The target is the PA-IL-like protein from Xenorhabdus, possibly a single domain of it.

Target sequence: MYDWSGTVPGKLAQGQPTGIVLQKGDVISIIATGWVKFVNDNRPNPWSAPQGVPPNPPSGGLVAKIGDKTYEIGNGVLHKTVPTDGELTLLFLDSNYKDNSGDFYVNVKIESRYSPLQEIK

Starting binder sequence: EPLYSNSTTVNGIKIEYLDYGDNKKKIKIGDETIEIKDDKEIKKVNTKYGEVTIVVYDGKVYINIQNPKEPPISVKLPAEDQ

Backbone model:
Amino acid sequence: MYDWSGTVPGKLAQGQPTGIVLQKGDVISIIATGWVKFVNDNRPNPWSAPQGVPPNPPSGGLVAKIGDKTYEIGNGVLHKTVPTDGELTLLFLDSNYKDNSGDFYVNVKIESRYSPLQEIK
Amino acid sequence: EPLYSNSTTVNGIKIEYLDYGDNKKKIKIGDETIEIKDDKEIKKVNTKYGEVTIVVYDGKVYINIQNPKEPPISVKLPAEDQ
């Protein structure tokens, strides 16, 4: 059904590797639920959904790292073209991962693989 | 009358998915009704329960409600996978 399903812990500063190796031109869908609790003495609501913490998303939300680039995911992206090569790593985006708890629950589907015609010189 | 329905209750809020076929779906959250017209769709709606994000994909509906004072509500309908 999905090519990867798992959790993205809010405490995991390096993100959650998926083992999915992407190529520019692949088409993917990602869907996320769940919540992360973070420590912030000045916030009345210490929970974040994958969309991130208002008013400053994607901070406190779900992002994807592919190669050396970071991309906004939020609650989901559907049928989006992968812009660069690399392993897909899913990350709760925060500046301080100490004492975070909770998880996002994420599903990833590879809709198609980039397979262009080969040019002859 | 819907072809399929499924519901759950979280924090006293009933959340229903109603599928009428022909890309006609309704999500009911308490007394709020949100219409969905596609089998692959992401929709965000502000309601009295908070901001609702709905993802429809692969015959399932994923619902997130950003509650201002409580943990976000996150549900999948149907709740059980194959």

All structures and binding outcomes here are computational predictions, and none is an experimental measurement.

## Trial 1: positions 40, 42, 57 and 72

The binder takes isoleucine in place of Lys40, leucine in place of Ile42, phenylalanine in place of Tyr57 and glutamate in place of Pro72. The calculation strongly disfavors this set, so the starting design remains the running best.

In that design, Lys40 rests against the target's His79, Ile42 against Gly76, Val77 and Leu78, and Pro72 against Trp35 and Trp47. The binder's Tyr57, on a strand, touches the target's Tyr2, Ser29, Ile31, Leu78 and Lys109 and hydrogen-bonds to Glu111. Phenylalanine cannot make that bond, and glutamate puts a charge beside the tryptophans. Either could hurt, but the variant has no reliable placement on the target, and no single mutation can be blamed.

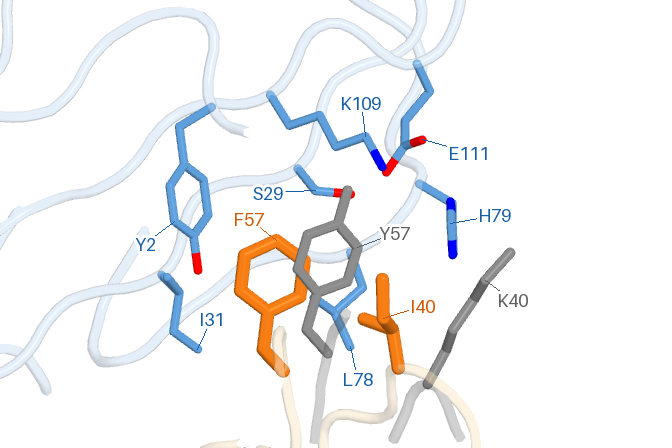
Phenylalanine in place of Tyr57 and isoleucine in place of Lys40, with old side chains gray, new ones orange and target residues, including Tyr2, His79 and Glu111, blue. Only one of the repeated predictions is pictured each time, with dashes for its possible hydrogen bonds; a bond that most other predictions lack is treated as absent in the text.

## Trial 2: positions 66 and 74

With asparagine in place of Gln66 and glutamine in place of Ser74, both on strands, the binder is expected to be stronger. It becomes the running best.

Gln66 only grazes the target's Asn45, Trp47 and Ala49, whereas the shorter asparagine hydrogen-bonds to the backbone of Gly52 and meets Pro54. Gln74 keeps serine's hydrogen bond to the target's Gly34 backbone and is long enough to lie along Thr33, Gly34 and Trp35. The binder also gains contact from Asn64 to the target's Asn75, and backbone hydrogen bonds from Glu70 to Asn45 and Pro72 to Trp35. These gains apparently outweigh small losses at the target's Tyr2, Ile31 and Lys109, though the two mutations cannot be credited separately.

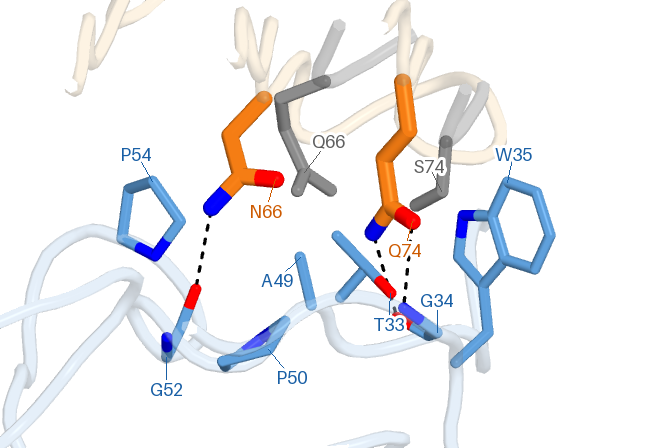
Glutamine in place of Ser74 and asparagine in place of Gln66, with target residues including Gly34, Trp35, Gly52 and Pro54.

## Trial 3: positions 57 and 64

Tryptophan in place of the binder's Tyr57 comes with isoleucine in place of Asn64. The pair is far inferior by the score and is dropped.

No dependable bound structure emerges. Tryptophan is bulkier than tyrosine and lacks the hydroxyl suited to the target's Glu111, while isoleucine removes a polar strand residue beside the target's Asn75. Either or both may be responsible.

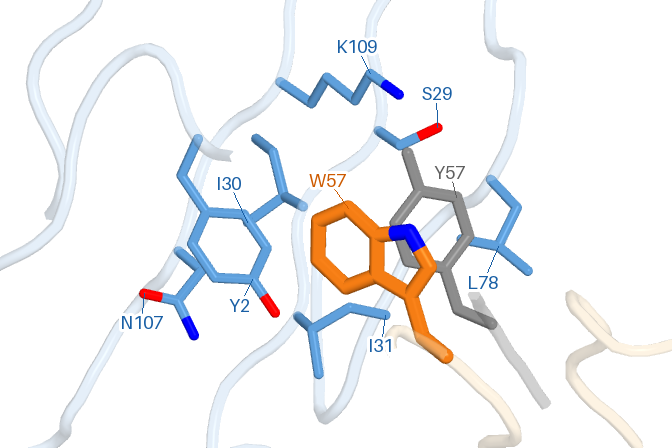
Tryptophan in place of Tyr57, with target residues including Tyr2, Ser29, Ile31 and Leu78.

## Trial 4: position 71

The sole mutation is lysine in place of Pro71, in a binder loop. It is favored by the calculation and joins the running best.

Proline contacts only the target's Trp47, while lysine reaches Trp35 as well. Its long, flexible chain and positive tip both suit aromatic rings, which may explain the gain.

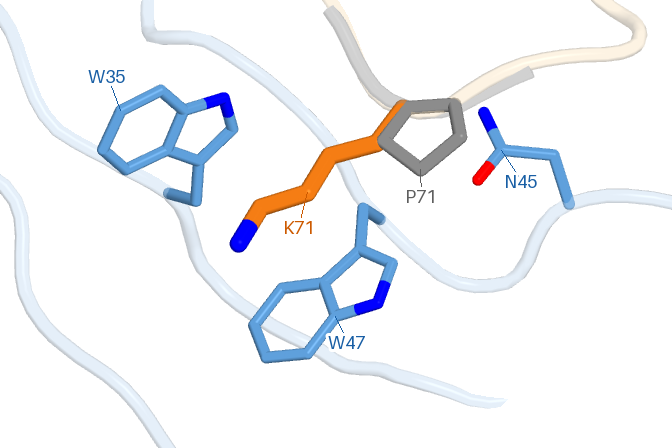
Lysine in place of Pro71, with the target's Trp35, Asn45 and Trp47.

## Trial 5: positions 44, 51, 57 and 74

The binder receives arginine in place of Lys44, phenylalanine in place of Glu51, asparagine in place of Tyr57 and lysine in place of Gln74. A much weaker binder is expected, and the running best stands.

The prediction cannot settle on a binding arrangement. Lys44 and Glu51 only brush the target's Gln51, so the larger risks probably lie elsewhere. Asparagine lacks the ring and reach of Tyr57, and lysine removes the Gln74 amide beside the target's Gly34 backbone.

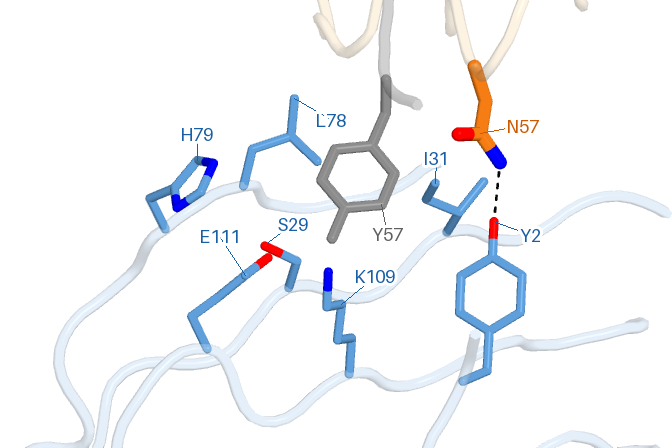
Asparagine in place of Tyr57, with target residues including Tyr2, Ile31, Leu78 and Glu111.

## Trial 6: position 70

Lysine in place of Glu70, in a binder loop, leaves the score about level and is not adopted.

Both residues make a backbone hydrogen bond with the target's Asn45. A main-chain interaction can survive a reversal of side-chain charge, as it appears to here.

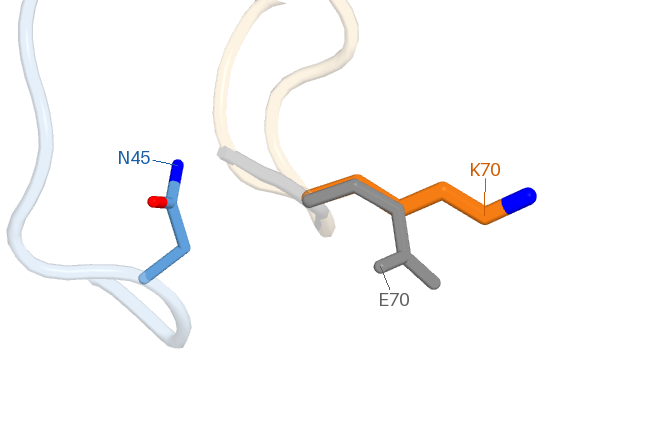
Lysine in place of Glu70, with the target's Asn45.

## Trial 7: position 46

The calculation is indifferent to glutamine in place of the binder's Asn46, and the running best is unchanged.

Neither amide makes lasting contact with the target from this strand position, so the extra length has little to act on.

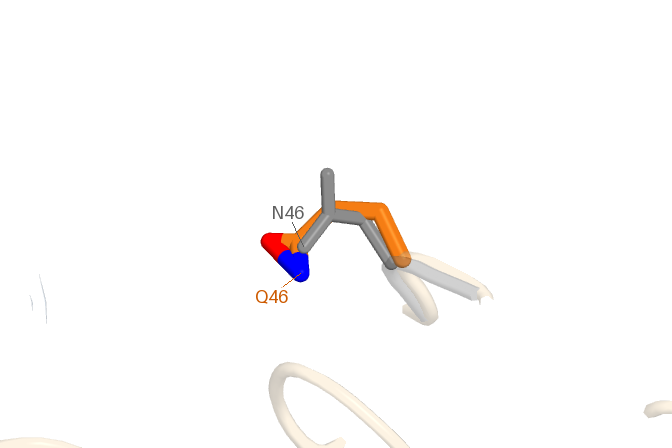
Glutamine in place of Asn46, with no target residue near enough to draw.

## Trial 8: positions 44, 62, 70 and 71

This binder has arginine in place of Lys44, valine in place of Tyr62, aspartate in place of Glu70 and leucine in place of Lys71. It is heavily disfavored by the calculation and is set aside.

Arg44 stays at the margin of the target's Gln51. On its strand, Val62 keeps the target's Thr33 but trades Ile31 for Asn75. Asp70 loses the backbone bond to the target's Asn45, and Leu71 touches Asn45 and Trp47 but leaves Trp35. The binder's Pro72 also loses its bond to Trp35 and its contact with Trp47. The loop seems to loosen from the tryptophans, and new contacts, such as binder Asp58 with target Tyr2, do not compensate.

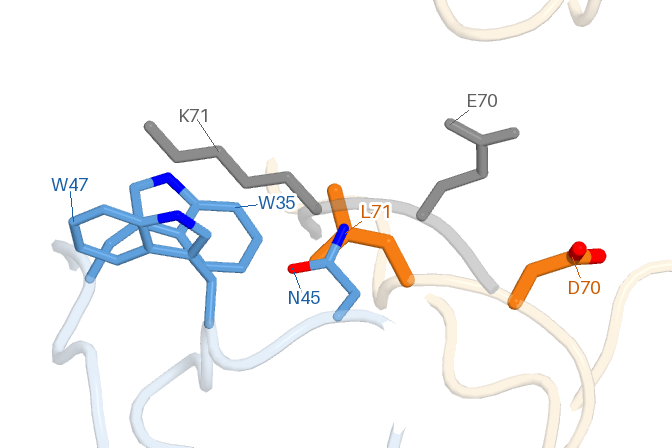
Leucine in place of Lys71 and aspartate in place of Glu70, with the target's Trp35, Asn45 and Trp47.

## Trial 9: position 70

With arginine in place of Glu70, the binder is expected to be about as strong as the running best, which is retained.

The backbone bond to the target's Asn45 persists, as it does with lysine. Charge seems to matter little here.

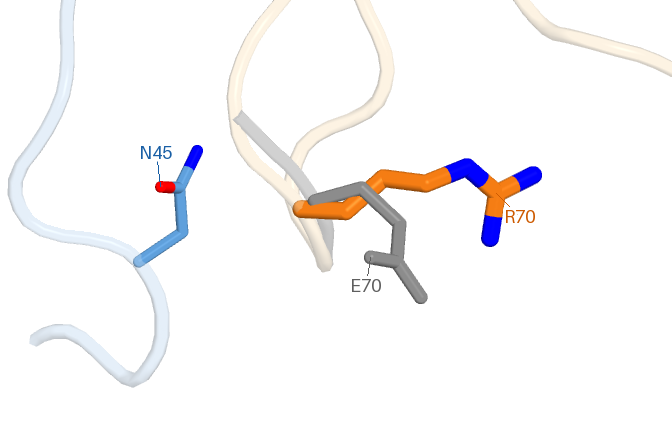
Arginine in place of Glu70, with the target's Asn45.

## Trial 10: positions 64 and 66

One binder strand takes proline in place of Asn64 and aspartate in place of Asn66. By the score the result is greatly inferior, and neither mutation is kept.

The complex is too uncertain to read new contacts from. Proline lacks a backbone NH and may distort the strand beside the target's Asn75. Aspartate matches asparagine in shape, but its side chain cannot donate a hydrogen bond, which the target's Gly52 backbone may require.

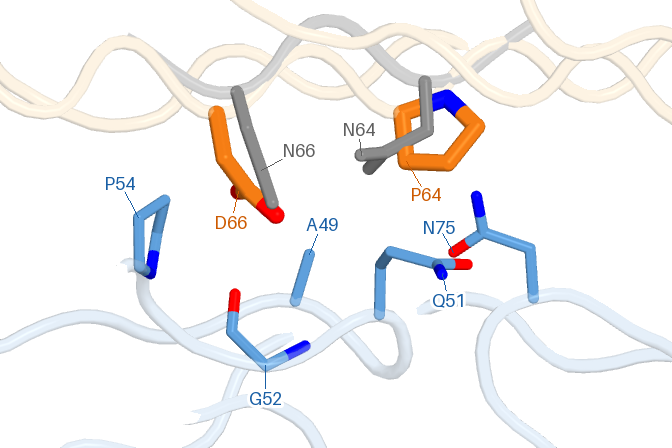
Aspartate in place of Asn66 and proline in place of Asn64, with target residues including Gly52, Pro54 and Asn75.

## Trial 11: positions 55 and 71

Arginine in place of Val55 and phenylalanine in place of Lys71 are expected to give a far weaker binder. The running best holds.

Val55, on a strand, sits against the target's Asn75 and Leu78. Arginine reaches Ile31 and hydrogen-bonds to the backbone of Ala32 and Asn75, but gives up Leu78, and the binder's Tyr57 loses the target's Tyr2. Phe71 still touches both target tryptophans, though without lysine's charge. The new hydrogen bonds may not repay the cost of fitting a large charged group into a valine's space, but the mutations are not tested apart.

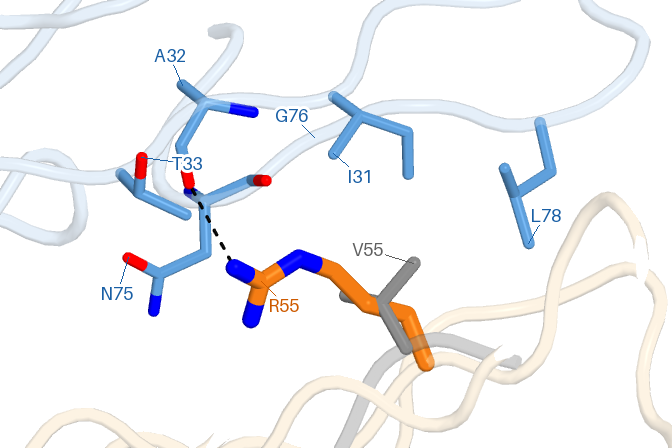
Arginine in place of Val55, with target residues including Ile31, Ala32, Asn75 and Leu78.

## Trial 12: positions 55 and 62

The binder carries histidine in place of Val55 and isoleucine in place of Tyr62. The calculation disfavors the combination, which goes no further.

Like arginine, His55 gains the target's Ile31 and a bond to the Asn75 backbone while losing Leu78. Ile62 keeps the target's Thr33 but, like valine, misses Ile31. The binder's Thr53 gains a hydrogen bond to the target's Asn75, and Ile42 loses Val77. Again, added polar bonds seem a poor exchange for the original nonpolar fit.

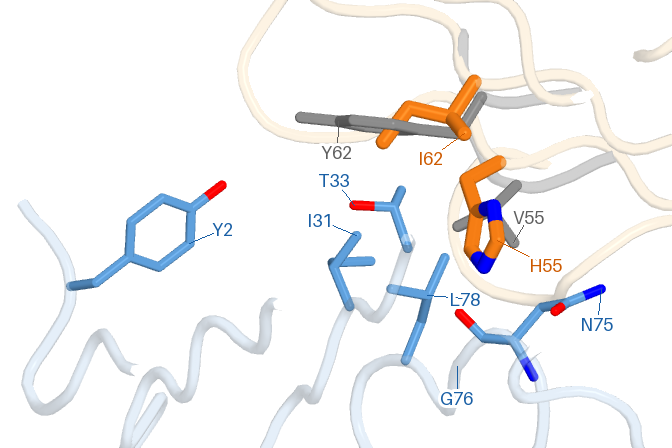
Histidine in place of Val55 and isoleucine in place of Tyr62, with target residues including Ile31, Thr33, Asn75 and Leu78.

## Trial 13: positions 67 and 70

Aspartate in place of Asn67 and glutamine in place of Glu70, both binder loop mutations, score about even with the running best and are not carried forward.

Position 67 only skims the target's Asn45 either way, and Gln70 preserves the backbone bond to it. Glutamate, lysine, arginine and glutamine all hold that bond. Only the short aspartate loses it, and its companion mutations could be the cause.

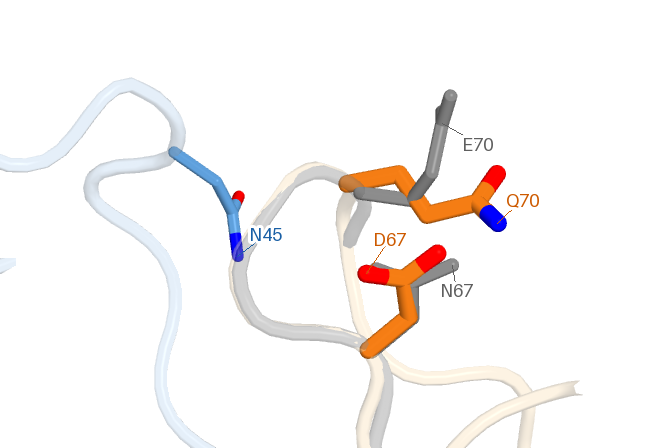
Glutamine in place of Glu70 and aspartate in place of Asn67, with the target's Asn45.

## Trial 14: positions 27, 32, 37 and 46

The binder takes valine in place of Ile27, aspartate in place of Glu32, isoleucine in place of Lys37 and lysine in place of Asn46. This design is superior by the score and becomes the running best.

Position 37 is in a loop and the others are on strands, and none keeps contact with the target before or after. Elsewhere, the binder's Glu41 gains a salt bridge to the target's Lys80, while Ile42 loses Val77 and Val55 loses Asn75. A subtle shift in how the binder sits is plausible, but the contacts do not show which mutation helps or how.

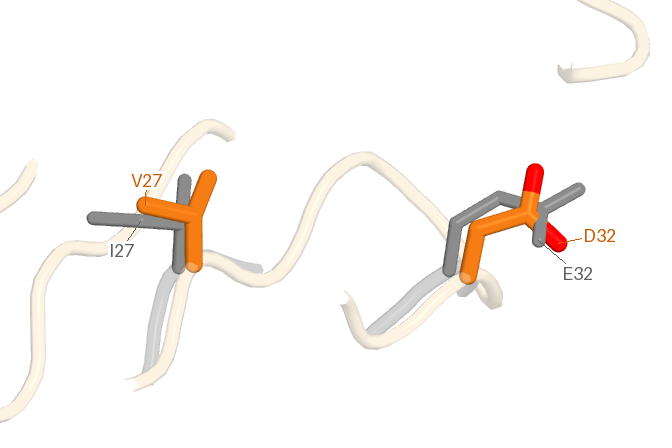
Valine in place of Ile27 and aspartate in place of Glu32, with no target residue within drawing range.

## Trial 15: positions 53 and 64

Valine in place of Thr53 and isoleucine in place of Asn64, on neighboring binder strands, are sharply disfavored by the calculation. Both are discarded.

In the running best, Thr53 hydrogen-bonds to the target's Gln51 and Asn64 to its Asn75. The replacements still touch those residues, but their hydrocarbon side chains cannot make the bonds. The binder's Asn66 also loses the target's Gly52 and Pro54, and the Glu41 salt bridge disappears. Despite regained contacts from binder Ile42 and Val55, this patch of target amides appears to need polar partners.

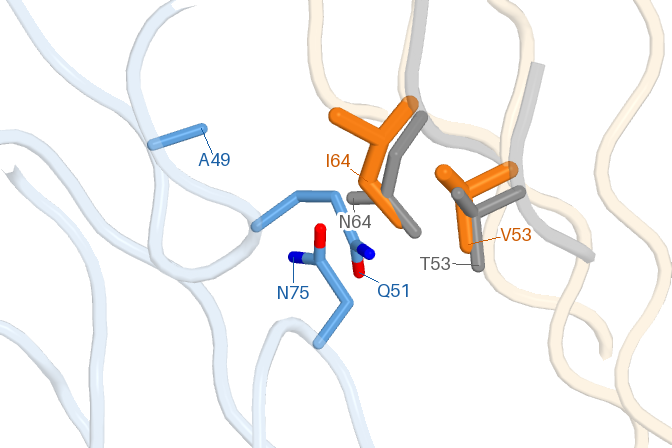
Valine in place of Thr53 and isoleucine in place of Asn64, with the target's Ala49, Gln51 and Asn75.

## Trial 16: position 57

With lysine in place of Tyr57 as its only mutation, the binder is expected to be weaker, so tyrosine stays.

Lysine forms a salt bridge with the target's Glu111, keeps Ser29 and Ile31, and approaches the like-charged Lys109. It loses Tyr2 and Leu78. The binder's Val55 gains the target's Ile31, while Tyr62 loses Thr33. Tyrosine probably suits this site by combining a broad ring with a hydroxyl for Glu111, which phenylalanine, tryptophan, asparagine and lysine each fail to do. Only lysine, however, is tested alone.

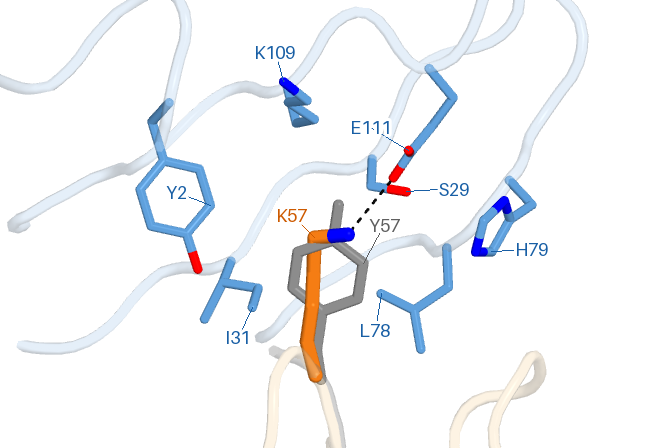
Lysine in place of Tyr57, with target residues including Tyr2, Leu78, Lys109 and Glu111.

## The overall best design

The design from trial 14, which also carries the mutations of trials 2 and 4, is the overall best. It is far superior to the start by the score, and its interface is predicted with confidence.

Final binder sequence: EPLYSNSTTVNGIKIEYLDYGDNKKKVKIGDDTIEIIDDKEIKKVKTKYGEVTIVVYDGKVYININNPKEKPIQVKLPAEDQ

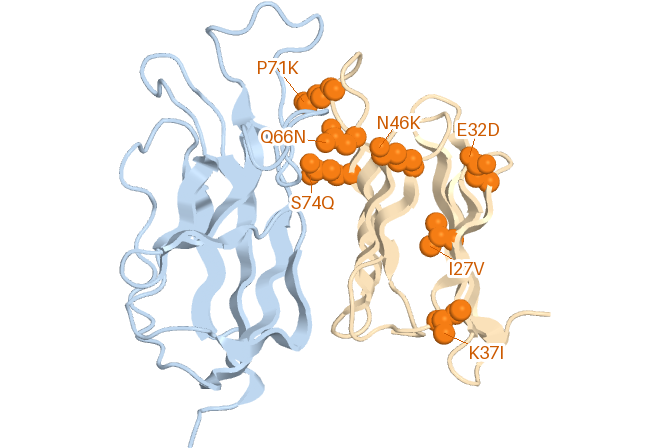
The whole final complex, with the target pale blue, the binder pale orange and side chains that differ from the start as orange spheres.

## What the predictions favor

On the target strands bearing Ile31, Leu78 and Glu111, the predictions favor tyrosine at binder position 57. A small nonpolar residue at 55 against Leu78 and a tyrosine at 62 spanning Ile31 and Thr33 appear to support it.

At the target's Gln51, Gly52 and Asn75, they favor compact, neutral hydrogen-bonding side chains, namely the binder's Thr53, Asn64 and Asn66. Around the target's Gly34, Trp35 and Trp47, they favor binder Lys71 and Pro72 against the rings and Gln74 bonded to the Gly34 backbone. Binder position 70 bonds to the target's Asn45 through the backbone and accepts long polar side chains of either charge or none. At the edge, the binder's Lys40 meets the target's His79, and Glu41 pairs with Lys80.

The changes to avoid are replacing the binder's Tyr57, putting large polar residues at 55, shrinking 62, making 53 and 64 nonpolar, and disturbing Asn66 or the loop over the tryptophans. Apart from the first, these cautions rest on combined mutations, so they apply more firmly to regions than to single residues.